Interviewer: The target is a death domain-containing protein, possibly just one domain of it, and the site is a largely hydrophobic surface of helices and adjoining loops.

The target sequence: MIGYLSERENVIEQIDVICLRLFDTWCETRSVTSLAYLMHCWPLIDSTTNALRRLGETMRELRRNHADQIDEYDFRALCEVADLIDELTLPRTVRLIAVAAEVPH

The starting nanobody: QVQLVESGGGMVQPGGSLRLSCAASGFTGDAYFMSWVRRAPGKGPEWVSYIIPSIDLTIYADSVKGRFTISRDNAKNTLYLQMNSLKPEDTALYYCARGDKGSDGGPIYWGQGTQVTVSS

Predicted structure:
Amino acid sequence: MIGYLSERENVIEQIDVICLRLFDTWCETRSVTSLAYLMHCWPLIDSTTNALRRLGETMRELRRNHADQIDEYDFRALCEVADLIDELTLPRTVRLIAVAAEVPH
Amino acid sequence: QVQLVESGGGMVQPGGSLRLSCAASGFTGDAYFMSWVRRAPGKGPEWVSYIIPSIDLTIYADSVKGRFTISRDNAKNTLYLQMNSLKPEDTALYYCARGDKGSDGGPIYWGQGTQVTVSS
Repeated sequence: MIGYLSERENVIEQIDVICLRLFDTWCETRSVTSLAYLMHCWPLIDSTTNALRRLGETMRELRRNHADQIDEYDFRALCEVADLIDELTLPRTVRLIAVAAEVPH
Repeated sequence: QVQLVESGGGMVQPGGSLRLSCAASGFTGDAYFMSWVRRAPGKGPEWVSYIIPSIDLTIYADSVKGRFTISRDNAKNTLYLQMNSLKPEDTALYYCARGDKGSDGGPIYWGQGTQVTVSS
């Protein structure tokens, strides 16, 4: 259903791709702490705002509490996940205003 | 061809115990993870517990920590969930789930579920 995905569904797909990459990397490096954080909240069984917020909060806690165990590439991936989640979970009015301010027309 | 079959559900009083089983067959690849997922009536699905075979790591939802134990028997190709100190809020249809390694965006495999009912 390539042409069927909404903007929201496309963003969720991007989050899943990043999380799967992190999962693979952390299994290879045996990063047990990082895996424990991720697997509390992923995969997303449903795409509710609460599920997304939990993922974002958990990834933020991982970055805050264990930054010394996370290489730069993975740290940037965690930041990207957080940014994508903020895009989906900010109040609709705030998101629409921000998008309109960034559009050149 | 591939199959996950759950069993061991039933009715139990609060404070009771149950042990769920998930028999796997037909899989040729390695699992990323195996998991228990539950769906209460009228609610969305909830991850209960995971096991990551490559590093033998187990992970639990906060709501079940200390009461539930996930384990597996590789020889029997079976995943277990020992559920102790059961509460009415544990009432749900429990599914076995498996994500396979090596599939780019590949599916998560699901069983048909086994019902757990906790009521007095």

How should the outcomes be read?

Designer: Structures and outcomes alike are computed rather than measured, with each binding change reflecting how a variant's predicted interface is rated. Every mutation is in the binder and is made on the incumbent, the best design so far. Numbering is sequential along each chain, not an antibody scheme.

Interviewer: What happens to binding with Y50L and I59Y, both in CDR2?

Designer: It is predicted to deteriorate sharply. Binder Tyr50 lies against target Met39 and Pro43 and hydrogen-bonds to the Trp42 backbone, while binder Ile59 touches target Ala36, Met39 and His40. The mutant has no reliable pose. Leucine's side chain cannot make that hydrogen bond, but either mutation could be responsible.

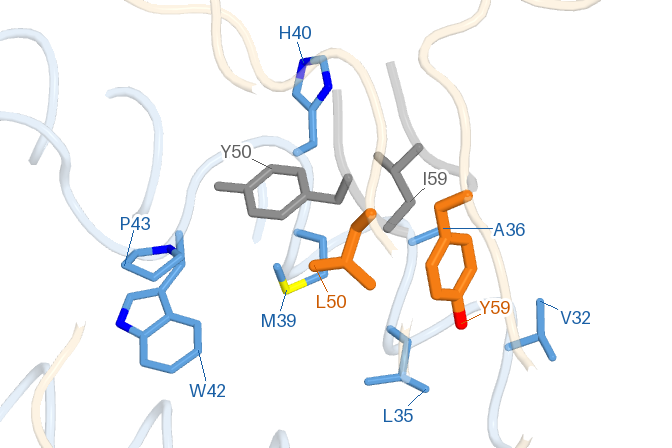
Y50L and I59Y near target Met39, His40, Trp42 and Pro43, with old side chains gray, new ones orange and target residues blue. Throughout, dashed lines are the polar contacts of just the one model drawn; only those that persist from model to model count as bonds in the text.

Interviewer: Is I55E, in CDR2, better, worse or the same as the incumbent?

Designer: Far worse, by prediction. Binder Ile55 rests against target Arg30. Glutamate could in principle pair with arginine, yet no dependable complex emerges, suggesting that nonpolar contact matters more here.

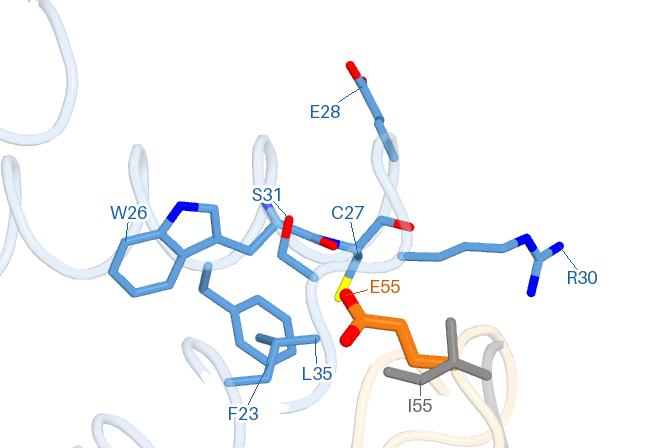
I55E laid onto the incumbent's pose, near target Cys27, Glu28 and Arg30.

Interviewer: Would you keep or drop Y50I with I52W?

Designer: Drop it; predicted binding suffers badly. Binder Ile52, in CDR2, meets target Phe23 and Leu35. Tryptophan may crowd that spot, but Tyr50's hydroxyl also leaves the binder, and the mutant's placement is uncertain.

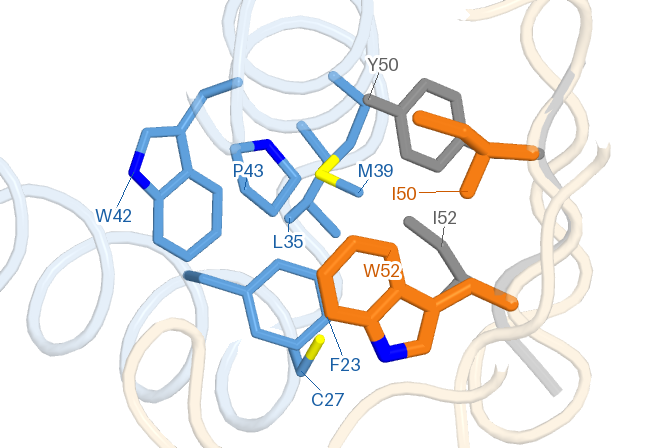
Y50I and I52W overlaid on the incumbent's pose, near target Phe23, Leu35 and Met39.

Interviewer: Up, down or flat: how does S54W with I59Y affect binding?

Designer: Far down, as computed. Binder Ser54, in CDR2, hydrogen-bonds through its backbone to target Arg30, and the mutant finds no clear pose. Both mutants carrying I59Y fare poorly, hinting that a ring fits badly there, though neither isolates it.

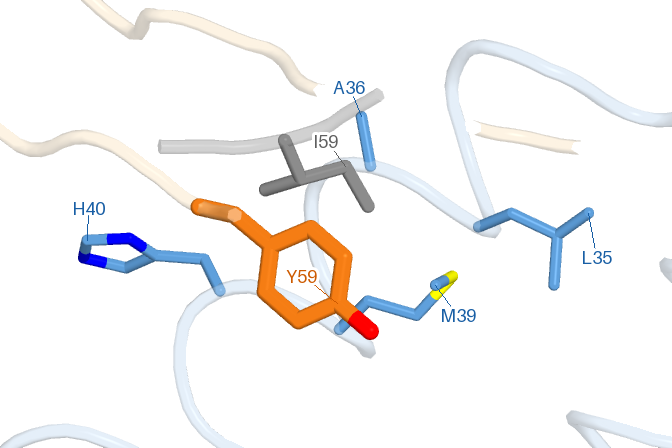
I59Y beside target Ala36, Met39 and His40.

Interviewer: After Y50L and L57P, does the nanobody bind more or less avidly?

Designer: Much less avidly, the prediction says, with no settled arrangement. Binder Leu57, in CDR2, covers target Val32. Proline might distort the backbone there, but the loss of binder Tyr50 could be enough by itself.

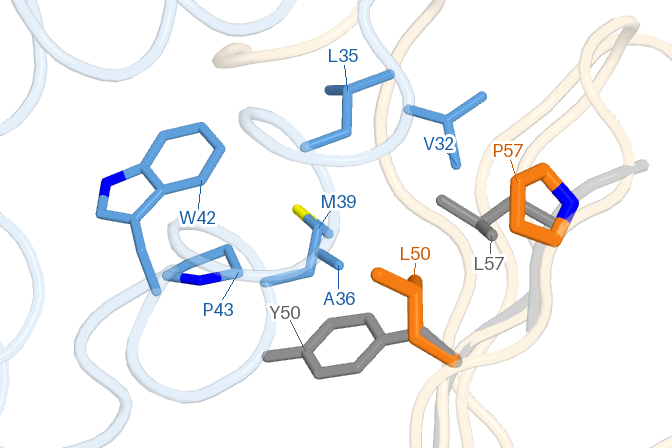
Y50L and L57P placed on the incumbent's pose, near target Val32, Met39 and Pro43.

Interviewer: Is F33W with S54D expected to increase affinity?

Designer: No; little change is expected, so the incumbent stays. In CDR1, binder Phe33 touches target Met39 and Pro43, whereas tryptophan touches Phe23 and Pro43. Binder Asp54 has no lasting contact, so the bond to target Arg30 goes. Binder Tyr32 also loses target Leu20, and binder Ile52 loses target Leu35. Gains and losses may cancel.

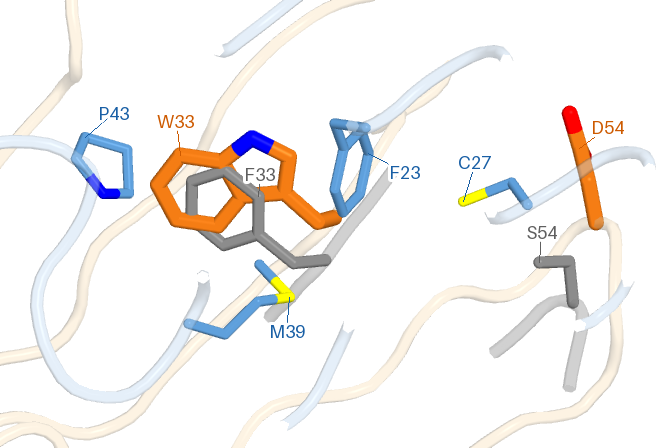
F33W and S54D with target Phe23, Cys27, Met39 and Pro43.

Interviewer: What happens when the binder carries Y50M alone?

Designer: Modelled binding deteriorates greatly, and no trustworthy pose remains. Methionine is hydrophobic but has neither a ring to lay against target Met39 and Pro43 nor a hydroxyl for the Trp42 backbone. Hydrophobicity alone seems insufficient.

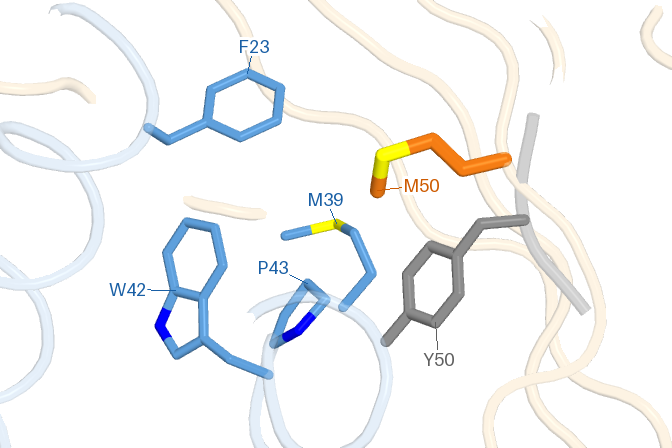
Y50M beside target Met39, Trp42 and Pro43.

Interviewer: Is I52S better, worse or the same?

Designer: Much worse in the prediction, which cannot place the mutant securely. Small, polar serine probably cannot replace isoleucine's hydrophobic cover over target Phe23 and Leu35.

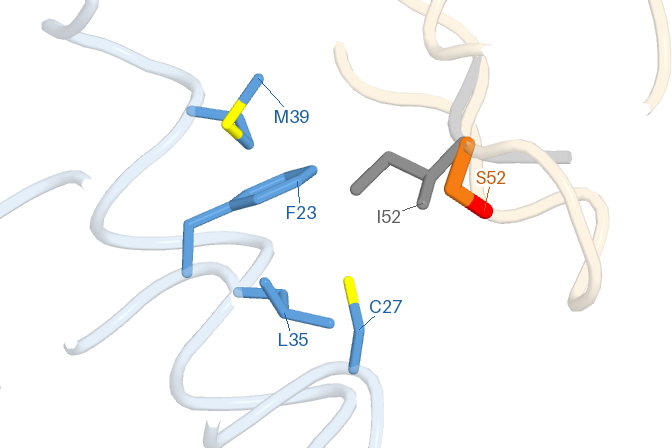
I52S laid onto the incumbent's pose, near target Phe23 and Leu35.

Interviewer: Keep or drop Y32D with I59R?

Designer: Drop it; computed binding suffers heavily. Binder Tyr32, in CDR1, lies along target Leu20, Phe23 and Asp24. Aspartate there might repel Asp24, and arginine may suit the target's Ala36 and Met39 poorly. With two mutations and no firm pose, the cause stays open.

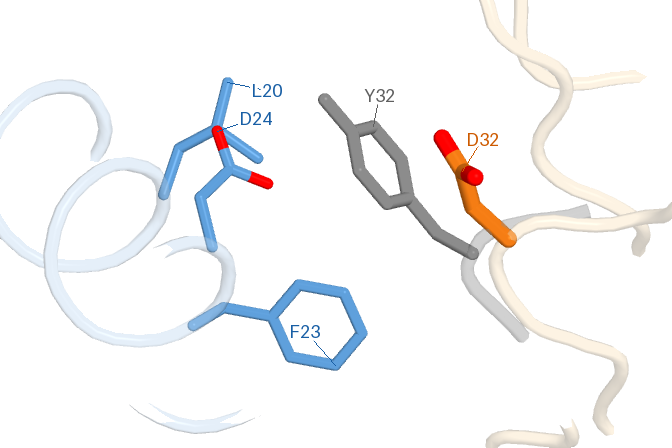
Y32D overlaid on the incumbent's pose, near target Leu20, Phe23 and Asp24.

Interviewer: Up, down or flat for F33Y?

Designer: Down, by prediction. Tyrosine adds only a hydroxyl to the ring touching target Met39 and Pro43, yet the pose becomes uncertain. Burying that polar group without a partner may be costly.

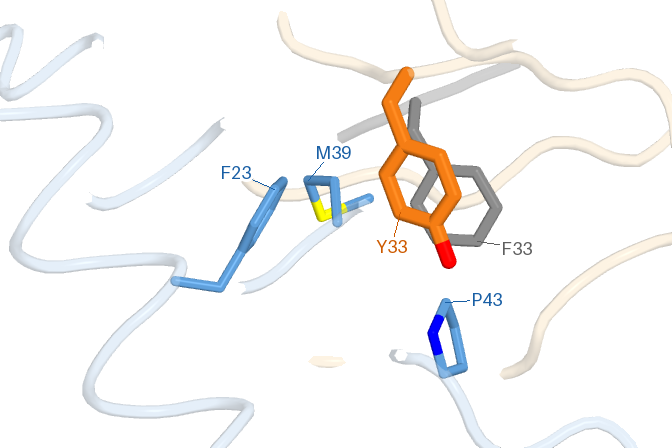
F33Y beside target Phe23, Met39 and Pro43.

Interviewer: After I55D, is binding more or less avid?

Designer: Far less avid, as modelled, with no convincing complex. Aspartate echoes glutamate, strengthening the inference that this position needs nonpolar contact with target Arg30 more than an opposite charge.

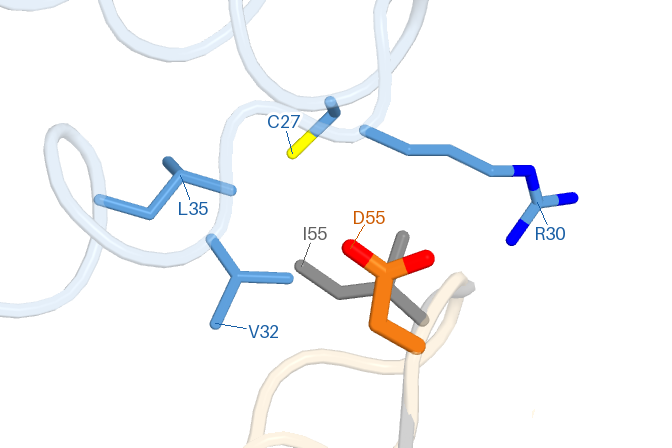
I55D placed on the incumbent's pose, near target Cys27 and Arg30.

Interviewer: Is Y32G expected to increase affinity?

Designer: No; a decrease is expected, and the pose is unresolved. Glycine leaves no side chain to cover target Leu20 and Phe23, and it may also loosen CDR1.

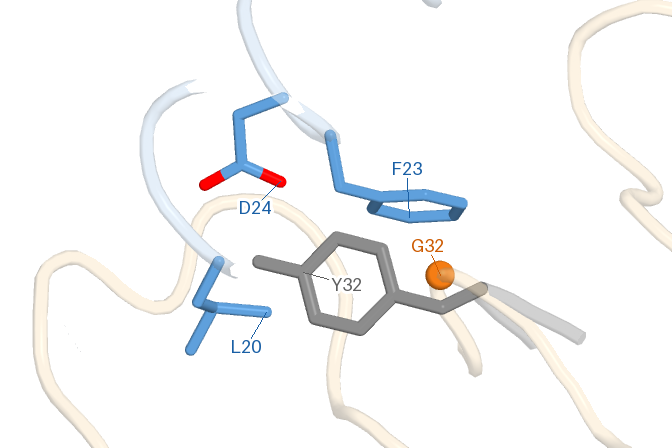
Y32G beside target Leu20, Phe23 and Asp24.

Interviewer: What happens to binding with Y32Q?

Designer: It is predicted to deteriorate. Glutamine could hydrogen-bond to target Asp24, but no reliable pose supports that, and it probably covers Leu20 and Phe23 less well than tyrosine.

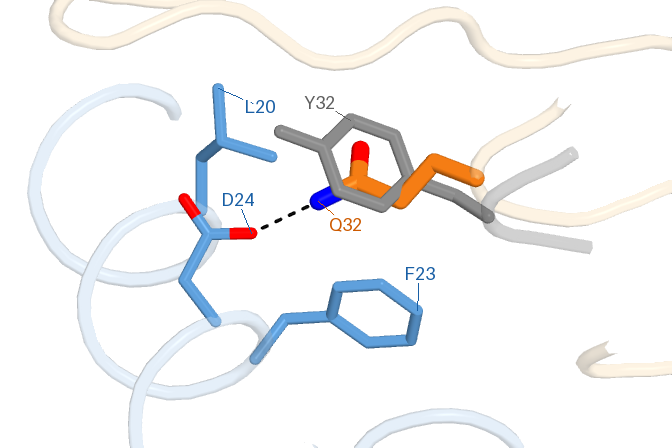
Y32Q with target Leu20, Phe23 and Asp24.

Interviewer: Is Y32P better, worse or the same?

Designer: Far worse, as computed, with no clear placement. Proline removes the same aromatic side chain and also constrains the backbone, which may explain a larger loss than with glycine or glutamine.

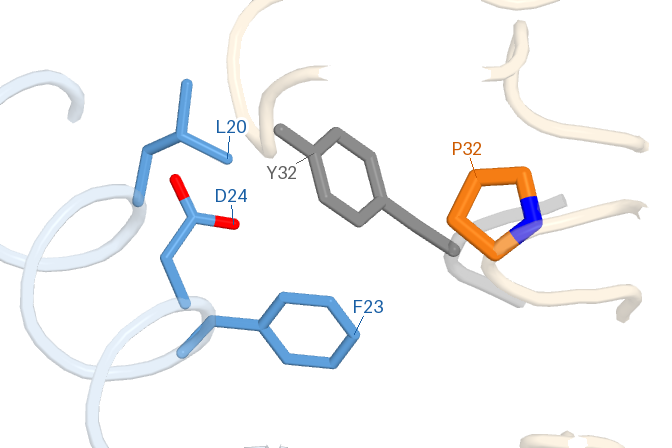
Y32P laid onto the incumbent's pose, near target Leu20, Phe23 and Asp24.

Interviewer: Would you keep or drop Y50E?

Designer: Drop it; predicted binding suffers severely, and the starting design remains the incumbent. The mutant lacks a dependable pose. Glutamate would put a charge against the target's nonpolar Met39 and Pro43, and it cannot donate a hydrogen bond as tyrosine can.

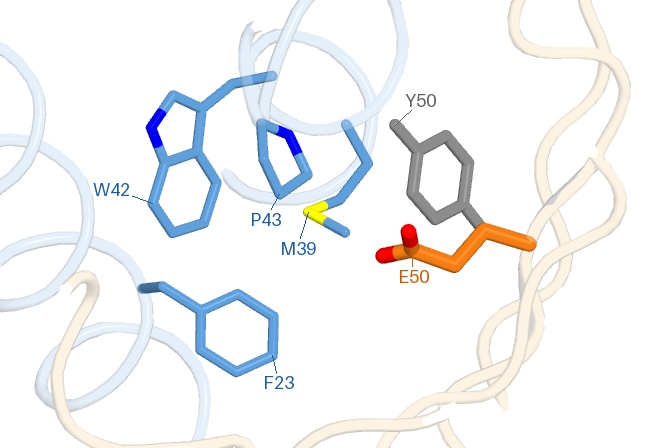
Y50E overlaid on the incumbent's pose, near target Met39, Trp42 and Pro43.

Interviewer: Up, down or flat for F33W with G99R?

Designer: Up, by prediction, and this mutant becomes the incumbent. In CDR3, binder Gly99 has no consistent contact, whereas arginine forms a salt bridge with target Asp16 and leans on Leu20. Binder Trp33 retains target Met39 and Pro43 and adds Phe23, while binder Leu57 gains target Leu35. Since F33W comes out level when paired with S54D, arginine is a plausible contributor, but neither mutation is tested alone.

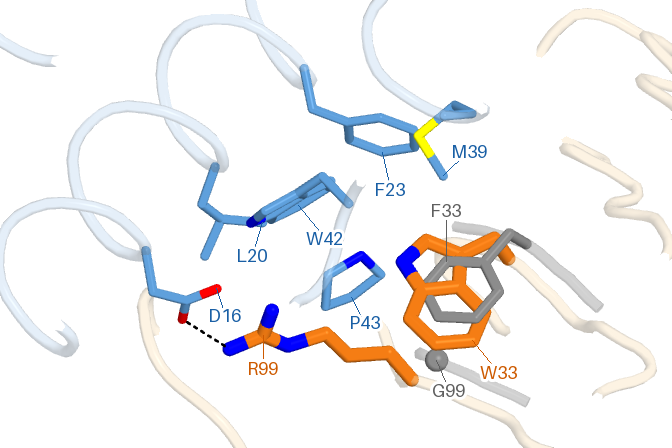
F33W and G99R with target Asp16, Leu20, Phe23, Met39 and Pro43.

Interviewer: After I55L, does that design bind more or less avidly?

Designer: Less avidly, as modelled, so isoleucine stays. In this background both side chains touch target Cys27 and Arg30, so the contacts do not explain the loss.

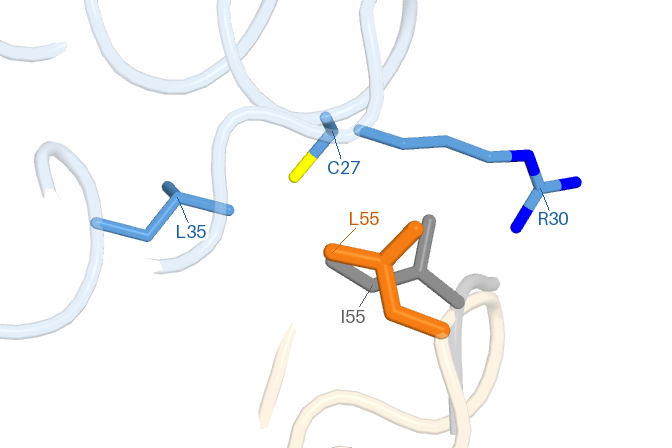
I55L beside target Cys27, Arg30 and Leu35.

Interviewer: Is Y32R expected to increase affinity?

Designer: Yes, an increase is expected, and the mutation is carried forward. The incumbent's Tyr32 touches target Leu20, Phe23 and Asp24 and hydrogen-bonds to Asp24. Arginine keeps the first two contacts and makes a salt bridge with Asp24. Its long aliphatic stem probably stands in for the ring while its tip supplies a complementary charge.

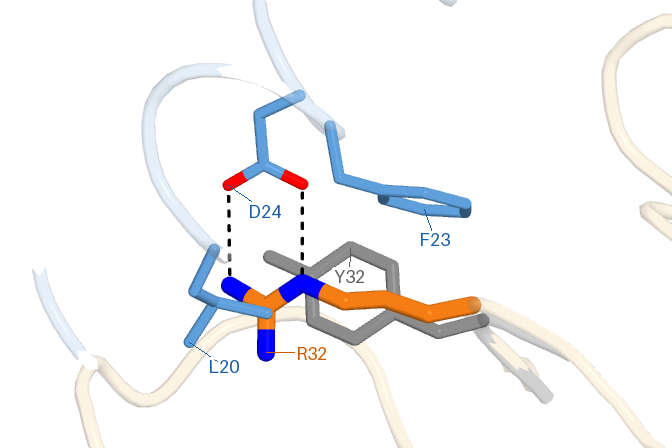
Y32R beside target Leu20, Phe23 and Asp24.

Interviewer: What happens when the binder carries R32Q?

Designer: Predicted binding deteriorates, so arginine stays. Glutamine keeps target Phe23 but loses Leu20 and the Asp24 salt bridge. Binder Arg99 also loses target Leu20, and binder Ile59's gains with target Leu35 and Ala36 apparently do not compensate. Both reach and charge seem to matter.

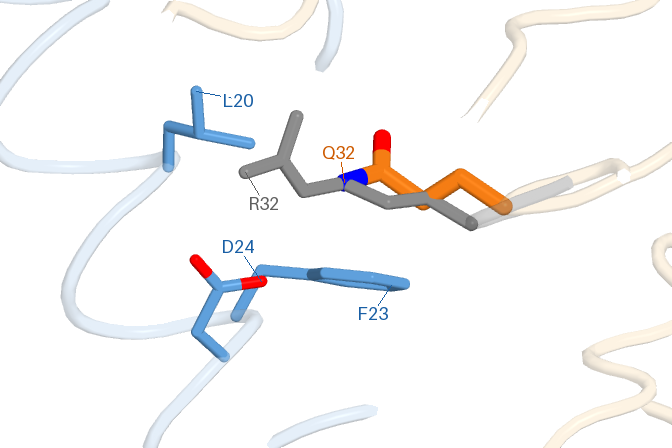
R32Q with target Leu20, Phe23 and Asp24.

Interviewer: Which design comes out best overall?

Designer: The one carrying Y32R, F33W and G99R, which has a confidently modelled interface and is predicted to bind far better than the start.

Its sequence: QVQLVESGGGMVQPGGSLRLSCAASGFTGDARWMSWVRRAPGKGPEWVSYIIPSIDLTIYADSVKGRFTISRDNAKNTLYLQMNSLKPEDTALYYCARRDKGSDGGPIYWGQGTQVTVSS

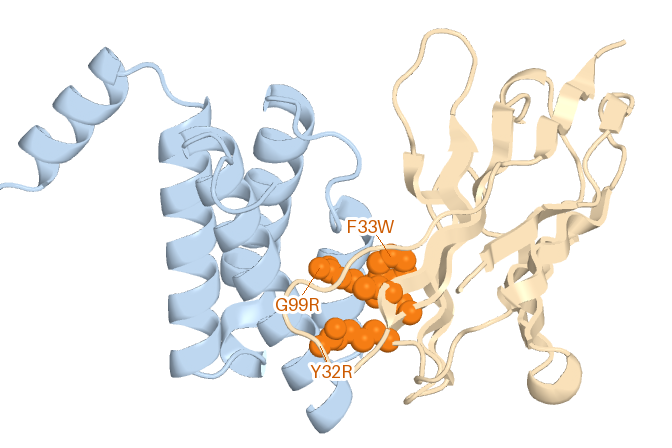
The whole final complex, with the target pale blue, the binder pale orange and the side chains changed by Y32R, F33W and G99R as orange spheres.

Interviewer: What does this target want from a binder?

Designer: The predictions favor a hydrophobic core with long, positive side chains beside it. Binder Arg32 and Arg99 pair with target Asp24 and Asp16 respectively, and both touch Leu20. Aromatic binder residues Trp33 and Tyr50 cover target Met39 and Pro43, with the tyrosine also bonding to the Trp42 backbone. The benefit of binder Trp33 and Arg99 is established only as a pair.

In CDR2, the predictions favor binder Ile52 against target Phe23 and Leu35, and binder Ile55 against target Cys27 and Arg30. Binder Leu57 and Ile59 add nonpolar contact, though neither is mutated alone. The binder's framework residues Val37, Pro45, Trp47 and Trp110, with CDR3's Ile108, meet the target loop around Pro43 and Ile45, but remain untested.

On the binder, the predictions argue against replacing Tyr50, against serine at 52, acids or even leucine at 55, tyrosine at 33, and glycine, glutamine or proline at 32. Complementary charge seems to help where the side chain also preserves the nonpolar contact beneath it.